An antibody against this site on the antibiotic biosynthesis monooxygenase from Comamonadaceae faced a mixed chemical problem: covering nonpolar side chains spread over helices and a strand while accommodating the acidic and basic groups among them.

Target sequence: MSLESTIKKLALITGKPHGGQALREALQTLETKTRNEPGCQAFTFFQALSNPDAFALVETFSNQAALDLHMREPHTQAFFALQLVADVQVVGIVG

Starting antibody Fv: VH: EVQLVESGGGLVQPGGSLRLSCAASGFTFSDYEMSWVRQAPGKGPEWVANILNDGSEIHYVDSVKGRFTISRDNAKNSLYLQMNSLRAEDTAVYYCARLQYMFSEDSYWGQGTLVTVSS VL: DIQMTQSPSSLSASVGDRVTVTCRASEFIFPGLNWYQQKPGKAPKVLIYAAKNLKSGVPSRFSGSGSGTDFTLTISSLQPEDFATYYCQQSFGPGFTFGQGTKLEIK

Numbering runs sequentially along each chain. All structures and outcomes here were predicted by computation, and none was tested experimentally.

At the start, the heavy-chain loops lay mainly along the target helix spanning Gln64 to Arg72, while the light-chain loops faced target Gln77 to Val90. Each variant was built from, and compared with, the best design so far, called the parent sequence.

The variant with heavy-chain Asn53Lys and Ser104Gln was predicted to bind about as well as the starting design. Lys53 lost the asparagine's contact with target Ala65 and only grazed Leu69. Gln104 rested against target Gln64, whereas the serine had merely brushed Lys9. The loss and gain may have cancelled, and neither swap was kept.

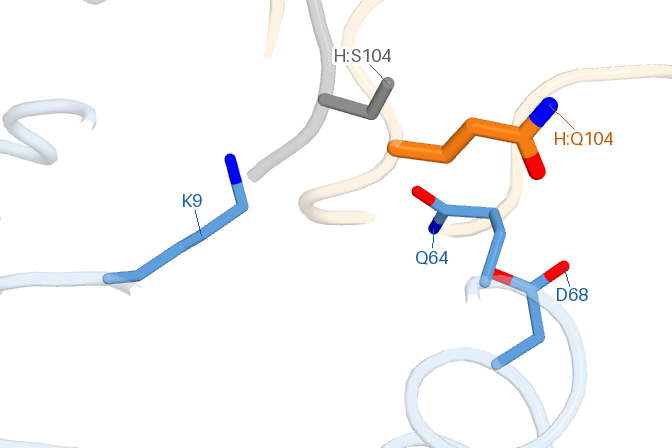
Heavy-chain Ser104Gln, with the old side chain in gray, the new one in orange, and target Lys9, Gln64 and Asp68 in blue. Here and below, any dashes link polar atoms that lie close in one sampled model; the text follows the consensus of the predictions, so the two can differ.

Benchmarked against the parent sequence, light-chain Gly95Thr ranked higher for predicted binding and was carried forward. Neither residue held a steady target contact, so the benefit was probably indirect, perhaps because threonine restricted the flexibility of CDR-L3. Elsewhere, heavy-chain Tyr32, Leu52 and Ser104 gained contacts with target Ala65, Arg72 and Gln64, respectively, while heavy-chain Asp31 lost contacts with target Asn63 and Ala65.

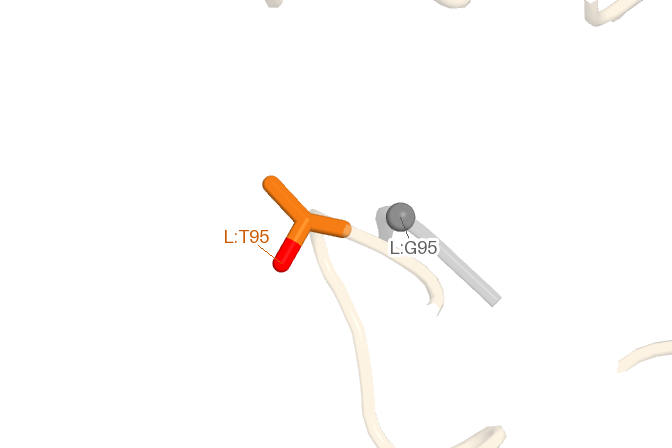
Light-chain Gly95Thr, with no target residue near enough to be drawn.

The modelled affinity conferred by heavy-chain Leu52Ile and Ser104Phe trailed far behind that of the parent sequence, and both were dropped. Ile52 only skimmed target Arg72, against which leucine had packed. Phe104 lay against target Lys9, Gln64 and Leu67 but gave up the serine's hydrogen bonds to Gln64 and Asp68. A bulky ring may have suited those polar groups poorly, though either swap could have caused the decline.

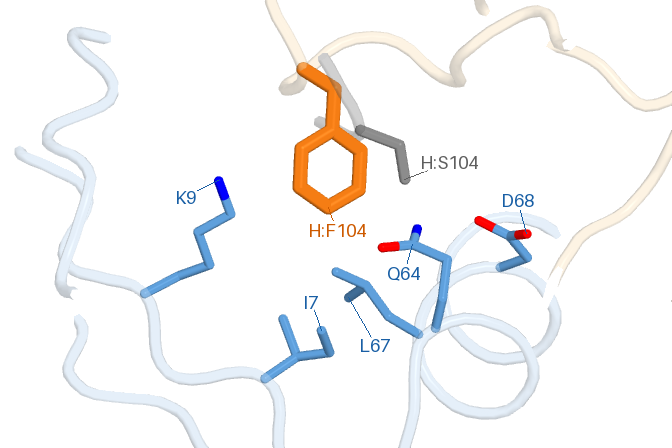
Heavy-chain Ser104Phe beside target Ile7, Lys9, Gln64, Leu67 and Asp68.

In silico, heavy-chain Tyr101Asp with light-chain Asn53Arg lowered affinity, so the parent sequence stood. Tyr101, in CDR-H3, had spanned target Asp68, Met71 and Arg72 and hydrogen-bonded to the arginine. Asp101 bonded to target Gln64 instead and brought a presumably repulsive charge near Asp68. Light-chain Arg53 gained a salt bridge with target Asp87 but lost hydrogen bonds to Gln89 and the Val90 backbone. The antibody also shifted on the target.

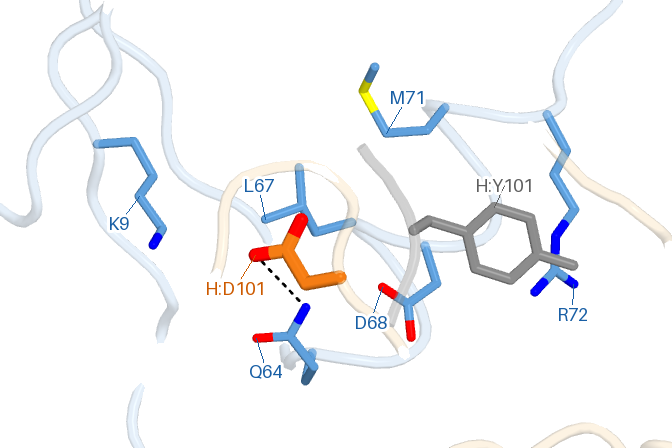
Heavy-chain Tyr101Asp among target residues including Gln64, Asp68, Met71 and Arg72.

When heavy-chain Asn50Trp and light-chain Pro31Leu were introduced, the computed verdict for binding was improvement, and both joined the parent sequence. Trp50, in CDR-H2, lay against target Arg72, which asparagine had scarcely reached. Leu31, in CDR-L1, traded proline's packing on target Phe80 for glancing contact with Asp87 and Val88. An indole is a good partner for arginine and may have offset the lost salt bridge between heavy-chain Glu57 and target Arg72, but neither swap was tested alone.

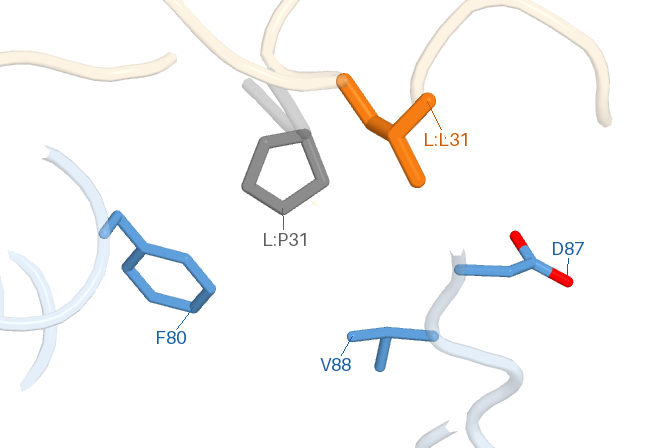
Light-chain Pro31Leu near target Phe80, Asp87 and Val88.

The heavy-chain Asn53Ser variant was predicted to bind far worse and was discarded. Asparagine had rested on target Ala65, whereas the shorter serine found no steady partner. That hardly explained so large a drop, since the earlier lysine variant had lost the same contact without an overall penalty.

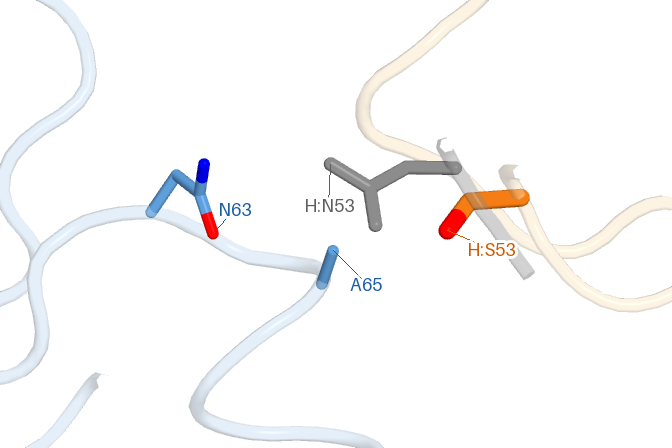
Heavy-chain Asn53Ser beside target Asn63 and Ala65.

Against the parent sequence, heavy-chain Trp50Asn with light-chain Leu31Asn ranked lower for predicted binding and was not kept. Asn31 improved on leucine's faint contacts, hydrogen-bonding to target Asp87 and the Val88 backbone. However, Asn50 lost the packing on target Arg72, and the binding orientation moved. This fitted a useful role for the tryptophan without isolating it.

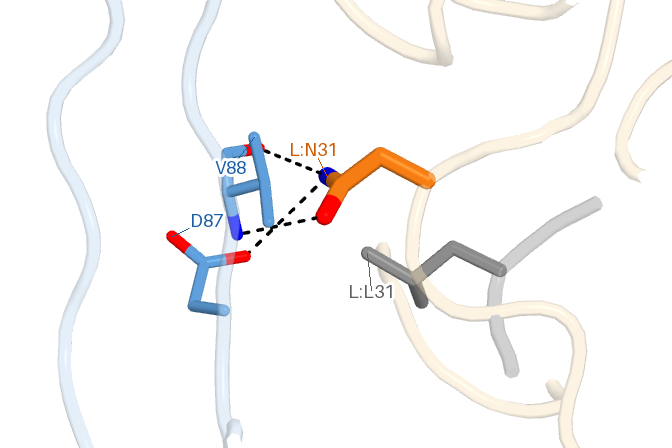
Light-chain Leu31Asn next to target Asp87 and Val88.

The expected affinity with heavy-chain Phe29Asn and light-chain Phe30Lys fell far below that of the parent sequence, which was retained. Light-chain Phe30 had covered target Phe80 and the strand from Val85 to Val88, a largely nonpolar patch that would probably suit lysine poorly. Heavy-chain Phe29 had no steady target contact but may have supported CDR-H1 from within. The variant could not be placed reliably on the target, leaving its contacts unknown.

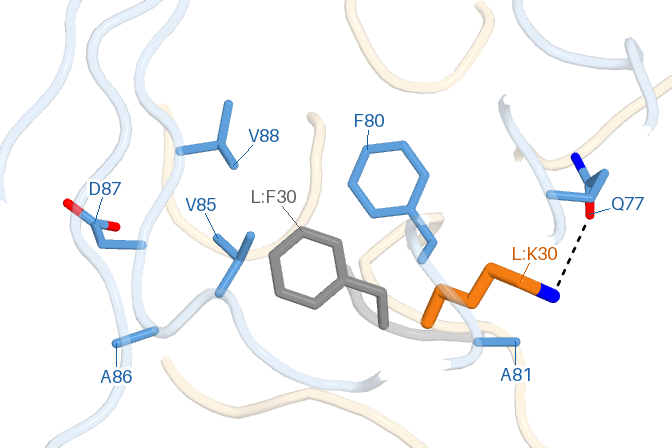
Light-chain Phe30Lys with target residues including Phe80, Val85, Ala86, Asp87 and Val88.

In the calculations, light-chain Phe28Trp reduced affinity and was set aside. The larger CDR-L1 ring kept the contact with target Gln83 and added one with Phe80, so the contacts did not account for the loss.

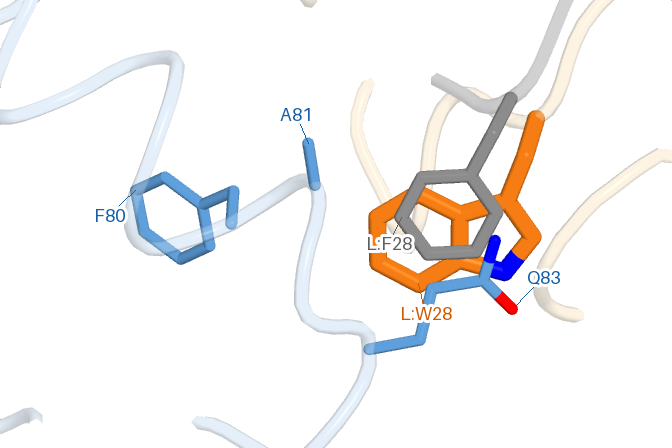
Light-chain Phe28Trp near target Phe80, Ala81 and Gln83.

With heavy-chain Tyr101Asp and light-chain Leu31Asn together, the predicted verdict for binding was severe impairment, and neither was adopted. No dependable model of the complex emerged. Leu31 had made little contact, so losing the tyrosine's hold on target Asp68, Met71 and Arg72 seemed the likelier cause, although both swaps had already appeared in losing pairs.

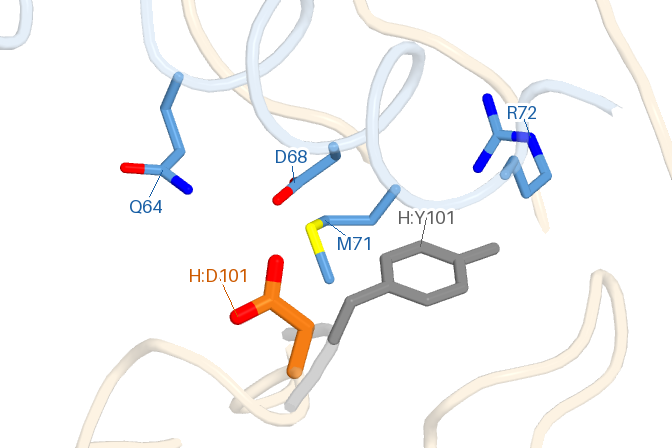
Heavy-chain Tyr101Asp, laid onto the earlier design's pose, with target Gln64, Asp68, Met71 and Arg72.

The variant carrying heavy-chain Glu33Tyr and light-chain Phe92Ser was expected to bind far worse and was rejected. Tyr33 removed a like charge near target Asp68, but also the salt bridge to Arg72. Ser92 kept its backbone hydrogen bond to target Gln77 while losing the ring's packing on Gln77 and Phe80. Any relief of repulsion was apparently outweighed by one or both losses.

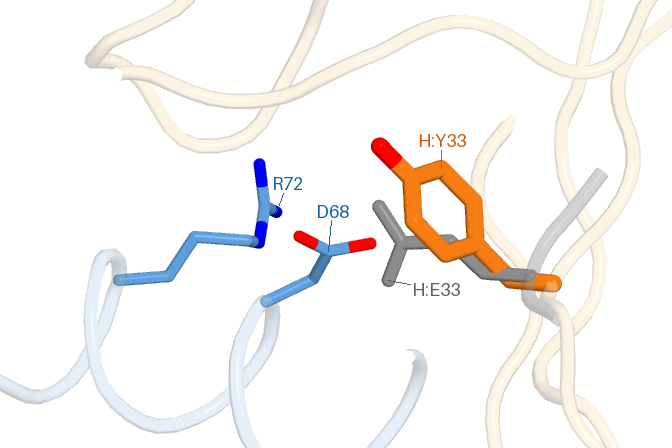
Heavy-chain Glu33Tyr beside target Asp68 and Arg72.

Compared with the parent sequence, heavy-chain Leu52Asp ranked about equally for modelled binding and was not carried forward. By this stage leucine only brushed target Arg72, and aspartate formed no steady contact, even with that opposite charge nearby. There seemed to have been little to lose.

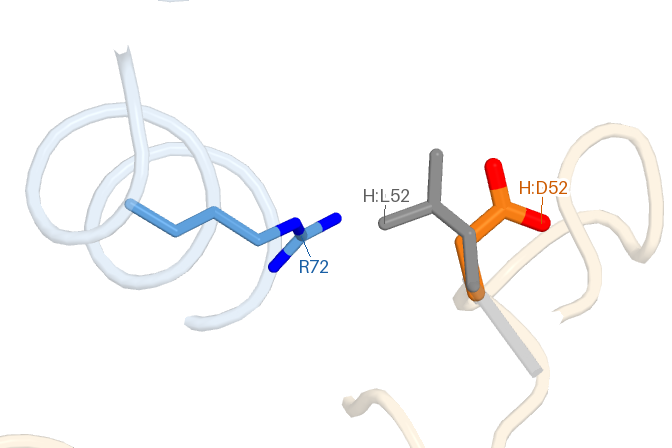
Heavy-chain Leu52Asp near target Arg72.

The predicted affinity conferred by heavy-chain Leu52Tyr and Gln100Gly exceeded that of the parent sequence, and both were kept. Where leucine had hardly reached the target, Tyr52 lay against target Ala65 and Leu69 and hydrogen-bonded to the Ala65 backbone. Heavy-chain Glu57 also regained its salt bridge with target Arg72. A ring tipped with a hydroxyl plausibly suited this helix face. Neither Gln100 nor Gly100 made steady target contact, but glycine could have contributed by altering CDR-H3.

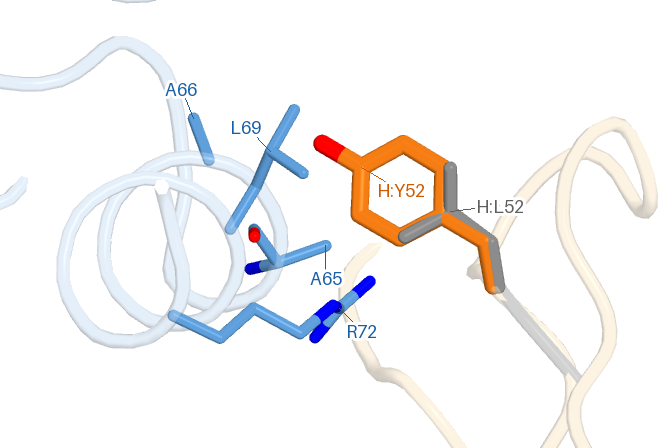
Heavy-chain Leu52Tyr with target Ala65, Ala66, Leu69 and Arg72.

In silico, light-chain Phe30Leu sharply lowered affinity and was dropped. Phenylalanine had spanned target Phe80 and Val85 to Val88, whereas leucine yielded no trustworthy bound arrangement. This lone swap suggested that hydrophobicity was insufficient and that the patch needed the broad, flat ring.

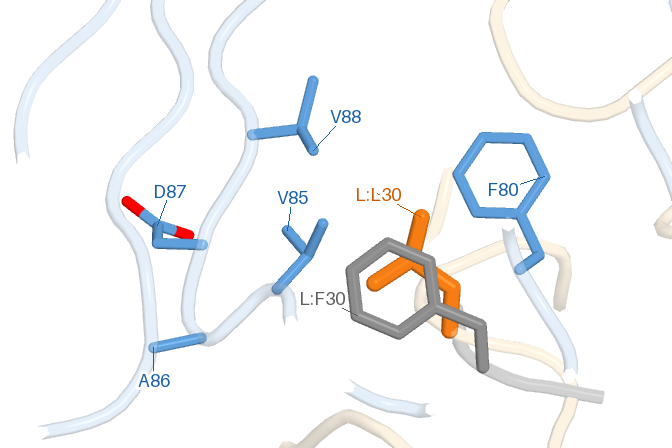
Light-chain Phe30Leu beside target Phe80 and Val85 to Val88.

When heavy-chain Phe103Met and light-chain Phe30Thr were introduced, the computed verdict for binding was heavy impairment, leaving the parent sequence unchanged. Phe103 had bridged target Met71 on the helix and Val88 and Val90 on the strand. The variant's placement was too uncertain to assign new contacts. Losing the light-chain ring might have sufficed, so the effect of methionine remained unresolved.

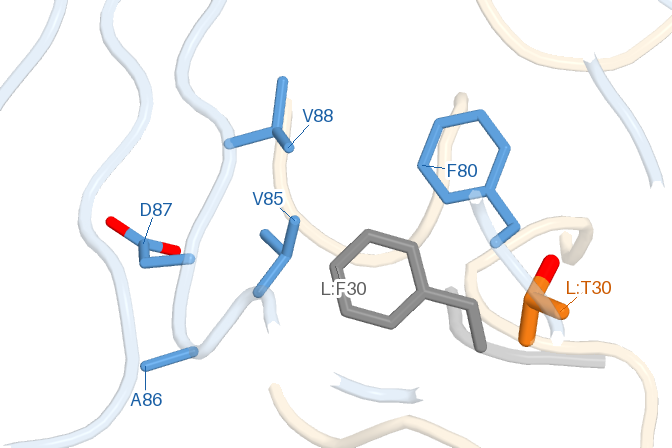
Light-chain Phe30Thr with target Phe80, Val85, Ala86, Asp87 and Val88.

The best design overall combined heavy-chain Asn50Trp, Leu52Tyr and Gln100Gly with light-chain Pro31Leu and Gly95Thr. It ranked far above the start for predicted binding, and its interface was modelled with confidence.

Final sequence: VH: EVQLVESGGGLVQPGGSLRLSCAASGFTFSDYEMSWVRQAPGKGPEWVAWIYNDGSEIHYVDSVKGRFTISRDNAKNSLYLQMNSLRAEDTAVYYCARLGYMFSEDSYWGQGTLVTVSS VL: DIQMTQSPSSLSASVGDRVTVTCRASEFIFLGLNWYQQKPGKAPKVLIYAAKNLKSGVPSRFSGSGSGTDFTLTISSLQPEDFATYYCQQSFGPTFTFGQGTKLEIK

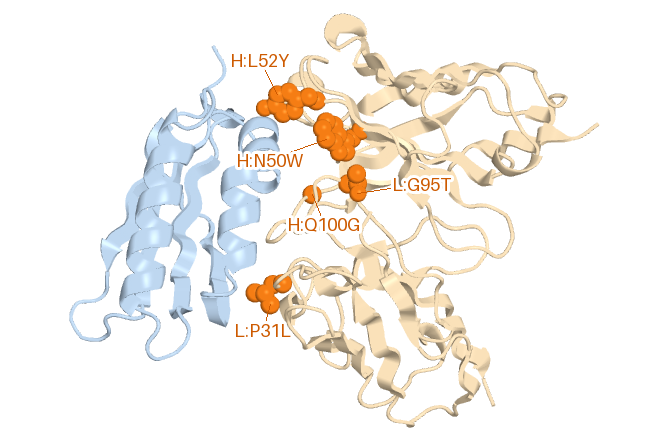
The whole final complex, with the target in pale blue, the binder in pale orange, and side chains that differ from the start as orange spheres.

The predictions favored aromatic cover for the target's nonpolar surface. The clearest case was light-chain Phe30 over target Phe80 and Val85 to Val88. Light-chain Phe92 and heavy-chain Phe103 extended that cover, though they were replaced only in paired swaps. Around target Arg72, the favored design combined rings, heavy-chain Trp50 and Tyr101, with acids, heavy-chain Glu33 and Glu57. It also placed heavy-chain Tyr52 and Asn53 against target Ala65 and, away from direct contact, used threonine rather than glycine at light-chain position 95.

The predictions argued against a nonaromatic residue at light-chain position 30, tryptophan at light-chain 28 and serine at heavy-chain 53. Less certainly, because the swaps came in pairs, they disfavored aspartate at heavy-chain 101 beside target Asp68, phenylalanine at heavy-chain 104, and stripping target Arg72 of its aromatic or acidic partners.